# Reworking a helical minibinder for a DinB-like protein

The starting design is a 64-residue minibinder that lays its second and third helices, and the loop between them, against a DinB-like domain-containing protein from Bacillota. Every structure and binding outcome here comes from prediction, and none has been measured.

Target sequence: MSDDNSQNSIDSLHNAFNFQLDISWQMLQIHLKGLGDEECLWRPSSKGLHVVNELGIWKADWPDSEDYDIGPSSIAWITWHIIFWWSMVFDYSFGNGTLTREDIHWPGDMIVVREKIKQLYDDWKNRLAMVSDEEFLSCEKTKWPFEERPLYELAAWLNLELMKNASEIGYCRFLYASRKY

Starting binder: MSEAFERAVEAVLEASDGDEPAAIVGLVVVVAAETPGSSGKSMRLFLDLLDRLRANPRFRFRRR

A model of the two together, with the target as the first chain:
């Protein structure tokens, strides 16, 4: 066993990541409150990332560019982006590793979007709570996108992306509210 | 990378005082602020910072 500082650091990782996840989740819930379908499908930029309905299936853009000149993404796309990362990471860390980007569709409306994101959050949080210290430090569960890196680094990455996406949704709601100006 | 970004990184590392979880939590915030609208840029930057953290002797063994 490592000395007390090493063991305390492992315990601190679990606590810190759970705290950061909870804060990022609460930020997301604040910005999703009252958000309806018309708002989430509104495009702040005609060049921005968005979702497209093709014969009843909502497919999301994949970026050719992330430069400022394409403008902000729609909220629909941002919610798809959350679903994409969490679904892929969960599958490649704990599942069969068979999902592709093209398998992951935007659910079609904000009721189902909220349900899907809640399901992913619950699954991820529950699975992390069951992770042993050995597994949390192991590189065996990080086949994609973080090959040969500890699982806790991937957990931190998901917190980073959730925090960004929650804030981006909030800002897009300001843009929507002022769109006629 | 800008001088301001590097100073923010060093401030996080200094404030964390060898506590790796605190450093990672802080680096998450610094990277998020640096890379609006881009998962690709944030992933590359975050992994680079994690590599720097892992190589930093203040954090490798965490002995005090």
């Amino acid at each position: 066993m490592s000395d007390d500082n090493s063991q305390n650091s492992i315990d601190s990782l679990h606590n810190a990541f759970n705290f950061q996840l909870d804060i990022s989740w609460q930020m997301l819930q604040i910005h999703l409150k009252g958000l309806g379908d018309e708002e989430c499908l509104w495009r702040p930029s005609s060049k921005g990332l968005h979702v497209v309905n093709e014969l009843g299936i909502w497919k999301a853009d994949w970026p050719d560019s992330e430069d400022y000149d394409i403008g902000p993404s729609s909220i629909a796309w941002i919610t798809w982006h959350i679903i994409f990362w969490w679904s892929m990471v969960f599958d490649y860390s704990f599942g069969n590793g068979t999902l592709t980007r093209e398998d992951i569709h935007w659910p079609g409306d904000m009721i189902v979007v909220r349900e899907k994101i809640k399901q992913l959050y619950d699954d991820w949080k529950n699975r992390l709570a069951m992770v042993s210290d050995e597994e949390f430090l192991s590189c065996e569960k990080t086949k994609w996108p973080f090959e040969e890196r500890p699982l806790y680094e991937l957990a931190a990455w998901l917190n980073l992306e959730l925090m960004k996406n929650a804030s981006e949704i909030g800002y897009c709601r300001f843009l929507y509210a002022s769109r006629k100006y | 990378m800008s001088e301001a970004f590097e100073r923010a990184v060093e401030a996080v590392l200094e404030a964390s005082d060898g506590d790796e979880p605190a450093a990672i939590v802080g680096l998450v915030v610094v990277v998020a602020a640096e890379t609006p609208g881009s998962s690709g840029k944030s992933m590359r930057l975050f992994l680079d910072l994690l590599d720097r953290l892992r190589a930093n002797p203040r954090f490798r063994f965490r002995r005090r």

On helix 2, the binder's P21, I24, V25 and V28 run along a target surface that includes L13, A16, F17, Y152 and L160. The loop forms hydrogen bonds with the target's E66, K164 and E168. Helix 3 sets M43, F46 and L47 against an aromatic patch made of the target's W85, F146 and W157, and farther along, D51 and R54 form salt bridges with the target's R149 and E153.

Each round makes one or more substitutions in the best design so far and is judged against it.

## Round 1: K41M/L47M/D51R

K41M/L47M/D51R is strongly disfavored by the calculation. The variant cannot be placed reliably on the target, so only the old contacts offer clues. In helix 3, K41 merely grazes the target, but L47 rests against its F146 and R149, and D51 pairs with that same arginine. Turning an attraction into a meeting of positive charges is a plausible cause, though D51R is not tested alone.

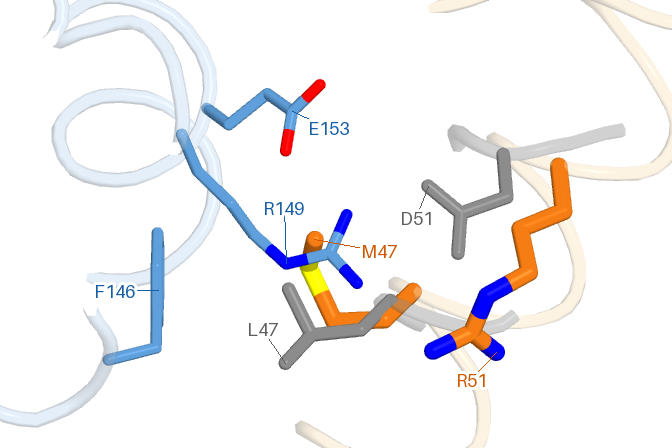
L47M and D51R near the target's F146, R149 and E153, with old side chains in gray, new ones in orange and target residues in blue. Only one of the repeated predictions is pictured each time, with dashes for its possible hydrogen bonds; the text follows the consensus of the predictions, so the two can differ.

## Round 2: L50A

The calculation disfavors L50A. Alanine still touches the target's E153 from helix 3, as leucine does, but contacts shift elsewhere: the binder's V25 and V28 lose the target's Q20, and F46 trades L160 for E153. Leucine's bulk may help seat both helices.

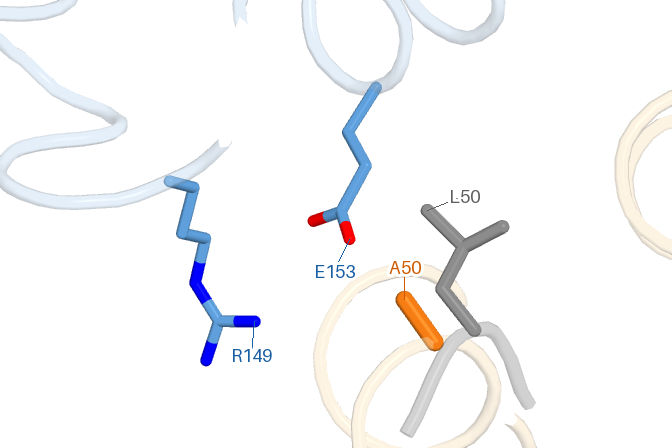
L50A beside the target's R149 and E153.

## Round 3: P21F/V28I/M43W

P21F/V28I/M43W is heavily disfavored, and no dependable binding arrangement emerges. All three original residues lie in the interface: P21 by the target's S12 and L13, V28 by A156 and L160, and M43 in the aromatic patch. Each replacement is larger, which suggests crowding at one or more of these sites.

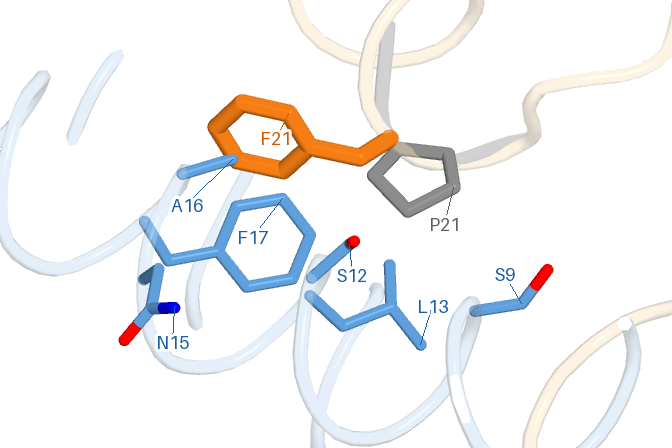
P21F laid onto the earlier design's pose, near the target's S9, S12, L13 and A16.

## Round 4: T35D

T35D is favored by the calculation and becomes the best design so far. In the loop, threonine's hydrogen bonds to the target's K164 give way to a salt bridge, although the aspartate also sits near the like-charged E168. The binder's V29 and A32 now reach the target's M163, while G37, S38 and S42 each lose hydrogen bonding. The new charge pair and nonpolar contact may outweigh those losses.

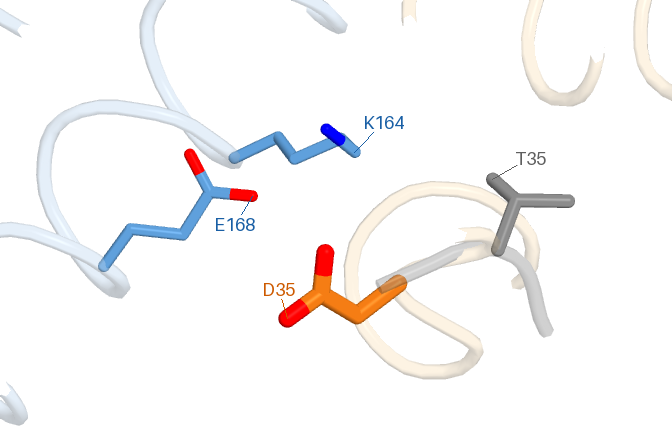
T35D with the target's K164 and E168.

## Round 5: P21A/D35T/K41R

The calculation favors P21A/D35T/K41R, and all three are carried forward. A21 keeps proline's contacts with the target's S12 and L13, while R41 only brushes E66, whose backbone the lysine had hydrogen-bonded. Restoring T35 gives up the salt bridge, but the loop recovers its backbone hydrogen bonds to the target's K164 and E168.

That recovery may help, as may alanine's suitability for a helix, but the credit cannot be divided. Evidently a well-rated design does not require aspartate at position 35.

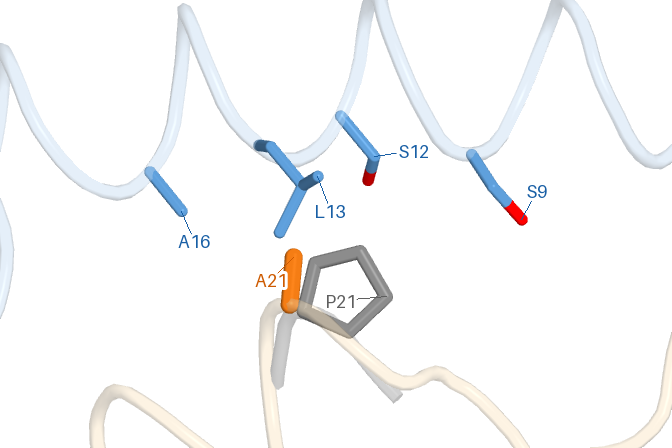
P21A near the target's S9, S12, L13 and A16.

## Round 6: A32L/L47I/R54I

A32L/L47I/R54I is disfavored by a wide margin, leaving the binder's position uncertain. A32 sits against the target's L160, where leucine may not fit. L47I brings branching close to the helix backbone beside the target's F146, and R54I removes the salt bridge to E153. Any of these could be responsible.

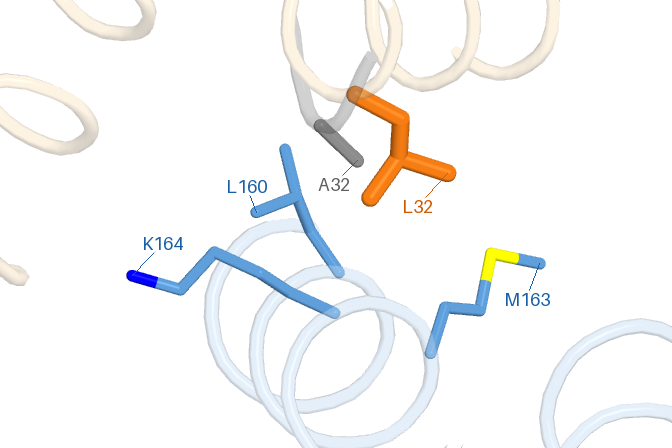
A32L near the target's L160, M163 and K164.

## Round 7: V30L/D48E/F59Y

V30L/D48E/F59Y is favored, making this the best design so far. None of these positions, in helix 2, helix 3 and the closing loop respectively, touches the target consistently before or after. The only gain is closer contact between the binder's R41 and the target's E66, so the contacts explain little. Leucine and glutamate generally suit helices better than valine and aspartate, and might steady the binder's own fold.

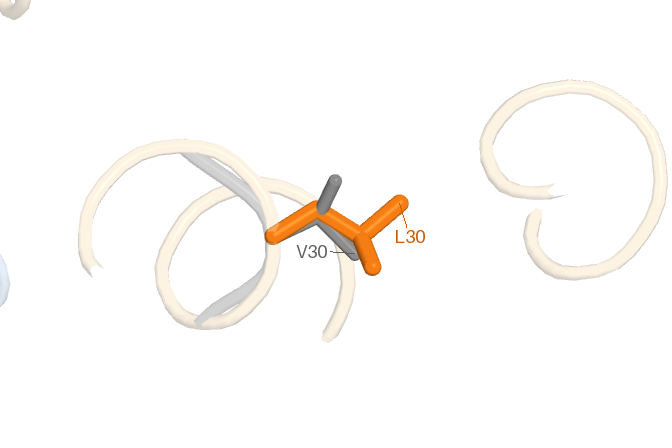
V30L, with no target residue close enough to be drawn.

## Round 8: S39D

The calculation is essentially indifferent to S39D, so serine stays. Near the start of helix 3, S39 hydrogen-bonds to the target's H81 and E161. Aspartate keeps the H81 bond and adds bonds to W85 and, through its backbone, E66, but it puts a negative charge beside E161. The gains and the repulsion may roughly cancel.

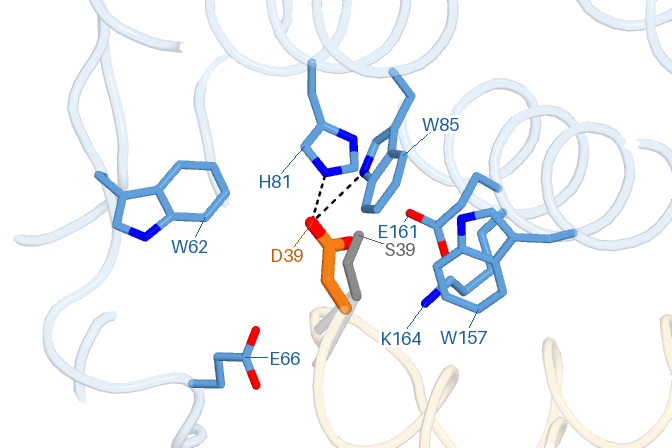
S39D among the target's E66, H81, W85 and E161.

## Round 9: G37S

G37S is disfavored by the calculation. Serine retains glycine's backbone hydrogen bond to the target's E168 and adds one to K164, but the binder's T35 loses its own bond to that lysine. Glycine can adopt backbone angles that other residues resist, and this loop may depend on that freedom.

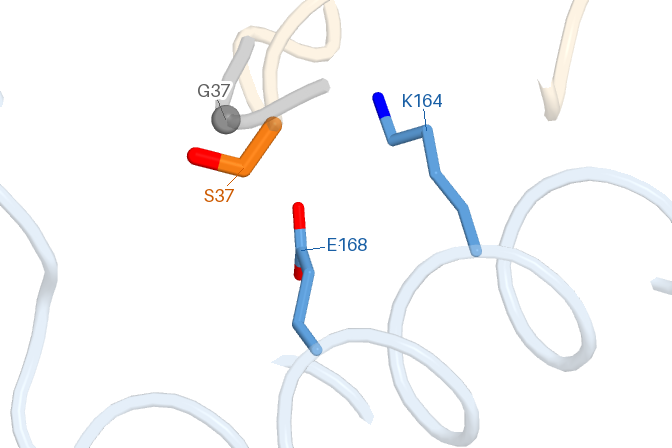
G37S beside the target's K164 and E168.

## Round 10: I24K/A32K/L50K

The calculation comes down hard against I24K/A32K/L50K and finds no trustworthy placement for it. Before the change, I24 lies against the target's F17 and Y152, A32 against L160, and L50 against E153. Lysine might in principle pair with that glutamate, but burying charges against the other, largely nonpolar surfaces is probably costly.

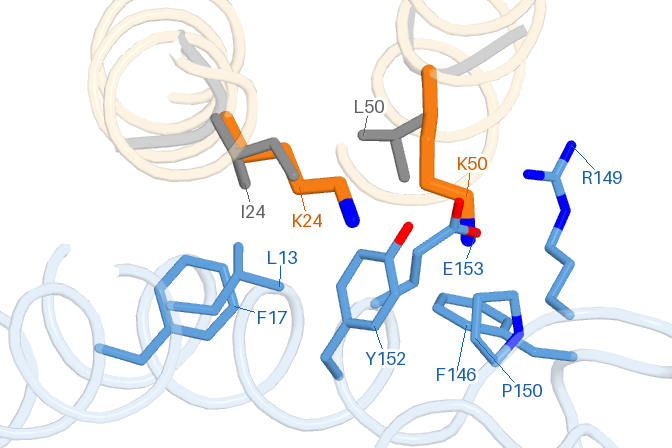
I24K and L50K laid onto the earlier design's pose, near the target's F17, R149, Y152 and E153.

## Round 11: A22V/V25L/V28S

This helix 2 combination, A22V/V25L/V28S, is disfavored. Position 22 stays out of the interface. L25 keeps the target's A16 and Q20 but loses F17, while S28 gains a hydrogen bond to Q20 and gives up A156. The binder's V29 and A32 also lose their nonpolar partners, so the new polar contact seems a poor exchange for the close fit.

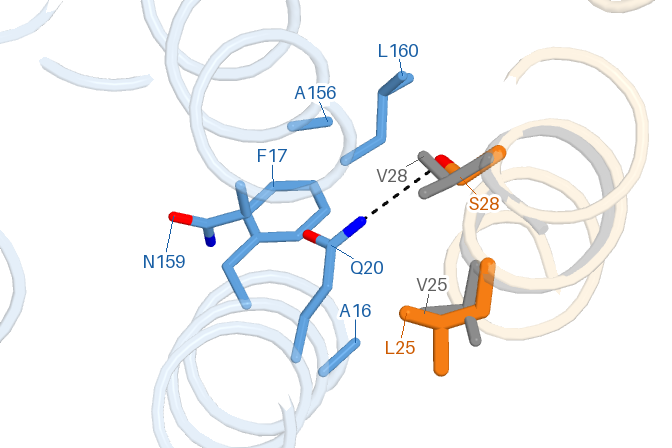
V28S and V25L near the target's A16, F17, Q20, A156 and L160.

## Round 12: V28P/R44F/L50A

V28P/R44F/L50A is sharply disfavored by the calculation. P28 holds on to the target's L160 but loses Q20 and A156, and proline tends to distort the middle of a helix. F44 gives up arginine's salt bridge to the target's E66 and finds no lasting partner. A50 still touches E153, but that substitution was already disfavored alone, so several costs may add up.

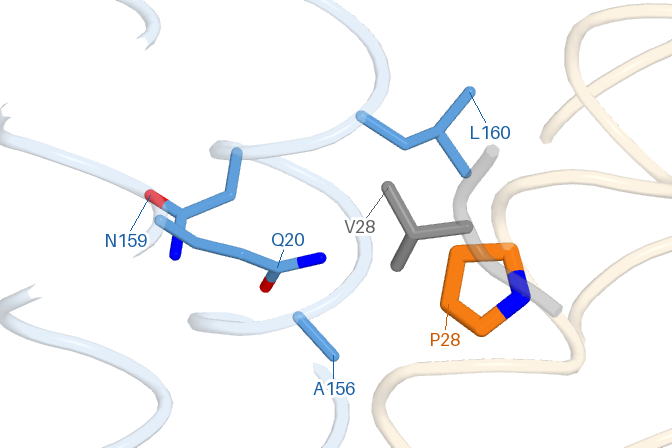
V28P near the target's Q20, A156 and L160.

## Round 13: V25K

On its own, V25K is disfavored. Lysine preserves valine's contacts with the target's A16 and Q20, including the backbone hydrogen bond, but misses F17, just as leucine did. A new salt bridge from the binder's R41 to the target's E66 does not make up the difference. Compact, branched valine appears to fit this spot better than a longer side chain.

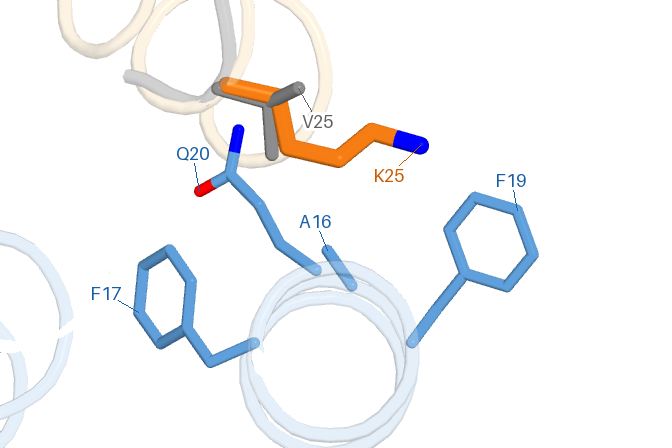
V25K near the target's A16, F17 and Q20.

## Round 14: A21Q/V28Q/S39F

The calculation disfavors A21Q/V28Q/S39F. F39 trades serine's side-chain hydrogen bonds for broad contact with an aromatic cluster that includes the target's W62, W77, F84 and W85. In helix 2, Q21 shifts from the target's S12 toward A16, and Q28 hydrogen-bonds to Q20 and the backbone of A156.

Meanwhile the binder's V25 loses its usual contacts. The glutamines may be displacing helix 2, and whether phenylalanine alone would help remains open.

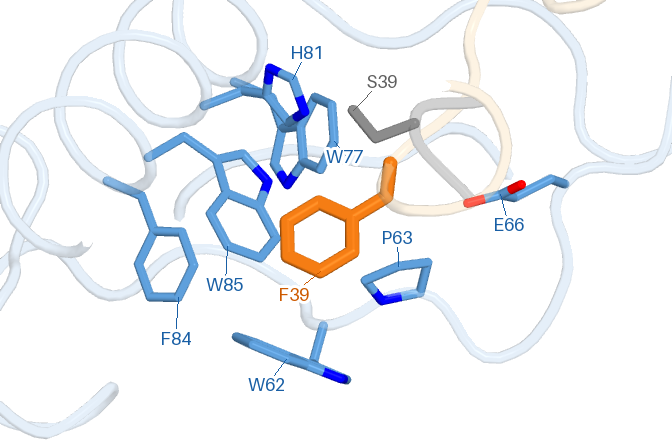
S39F among the target's W62, W77, H81, F84 and W85.

## Round 15: G37A/M43I/R44Q

G37A/M43I/R44Q is strongly disfavored. A37 keeps the backbone bond to the target's E168 and presses against K164 and N165, while the binder's T35 and S38 lose their backbone bonds to K164. This resembles the disturbance from G37S. In addition, I43 no longer reaches the target's F146, and Q44 drops the E66 salt bridge, so each substitution has a plausible cost.

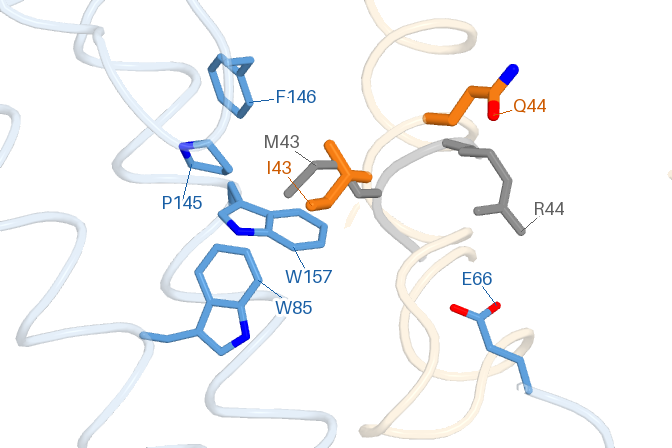
M43I and R44Q near the target's E66, W85, F146 and W157.

## Round 16: E20P/V25L/S42T

By the calculation, E20P/V25L/S42T is heavily disfavored. P20 touches the target's S9 but cannot make glutamate's hydrogen bond to Y152, and L25 again misses F17. T42 lies against the target's W157, L160 and K164 without serine's hydrogen bond to that lysine, and the binder's S38 loses its K164 bond too. These losses together may account for the decline.

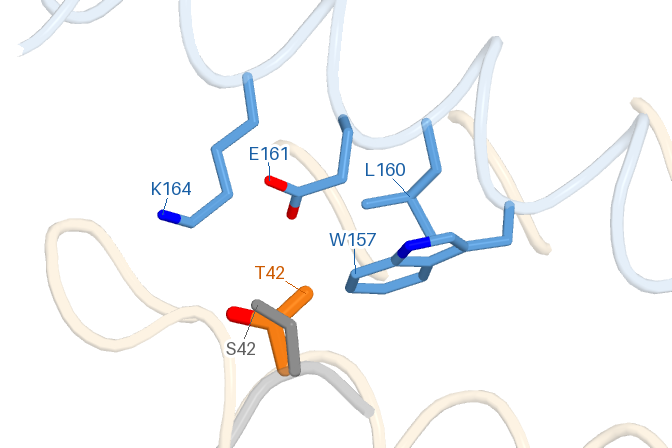
S42T among the target's W157, L160, E161 and K164.

## The final design

The best design overall comes from round 7, and the calculation strongly favors it over the start, with a confidently predicted interface. It carries P21A/V30L/K41R/D48E/F59Y, with position 35 back at its original threonine.

Final binder: MSEAFERAVEAVLEASDGDEAAAIVGLVVLVAAETPGSSGRSMRLFLELLDRLRANPRYRFRRR

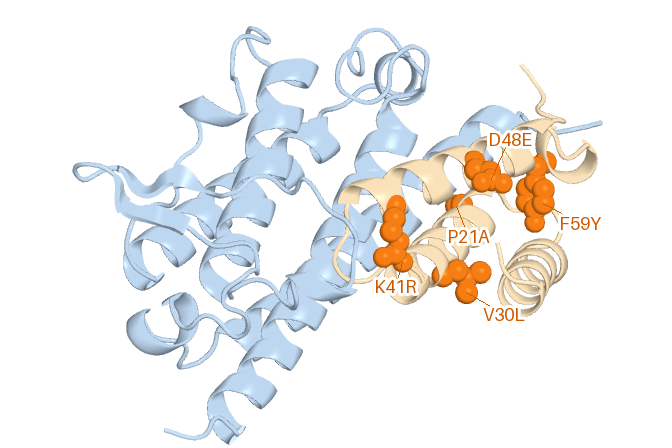
The final complex, with the target in pale blue, the binder in pale orange and side chains that differ from the start as orange spheres.

## What this target wants from a binder

Along helix 2, the predictions favor compact nonpolar side chains: the binder's A21, I24, V25, V28 and A32 against the target's L13, F17, A156 and L160. Helix 3 supplies larger ones, with M43, F46 and L47 on the aromatic patch and L50 beside the target's E153. In the loop, they favor G37 and backbone hydrogen bonds to the target's K164 and E168. The binder's position 39 accepts serine or aspartate.

The best design also keeps polar pairs from binder to target: E20 to Y152, S42 to K164, R44 to E66, D51 to R149 and R54 to E153. Variants that break these are disfavored, though always with other substitutions present.

The clearest things to avoid, each tested alone, are lysine at 25, serine at 37 and alanine at 50. Grouped substitutions also caution against adding bulk or charge to the nonpolar face, or proline to the middle of helix 2. The predicted gains come from modest changes that leave the central contacts intact, including some away from the interface.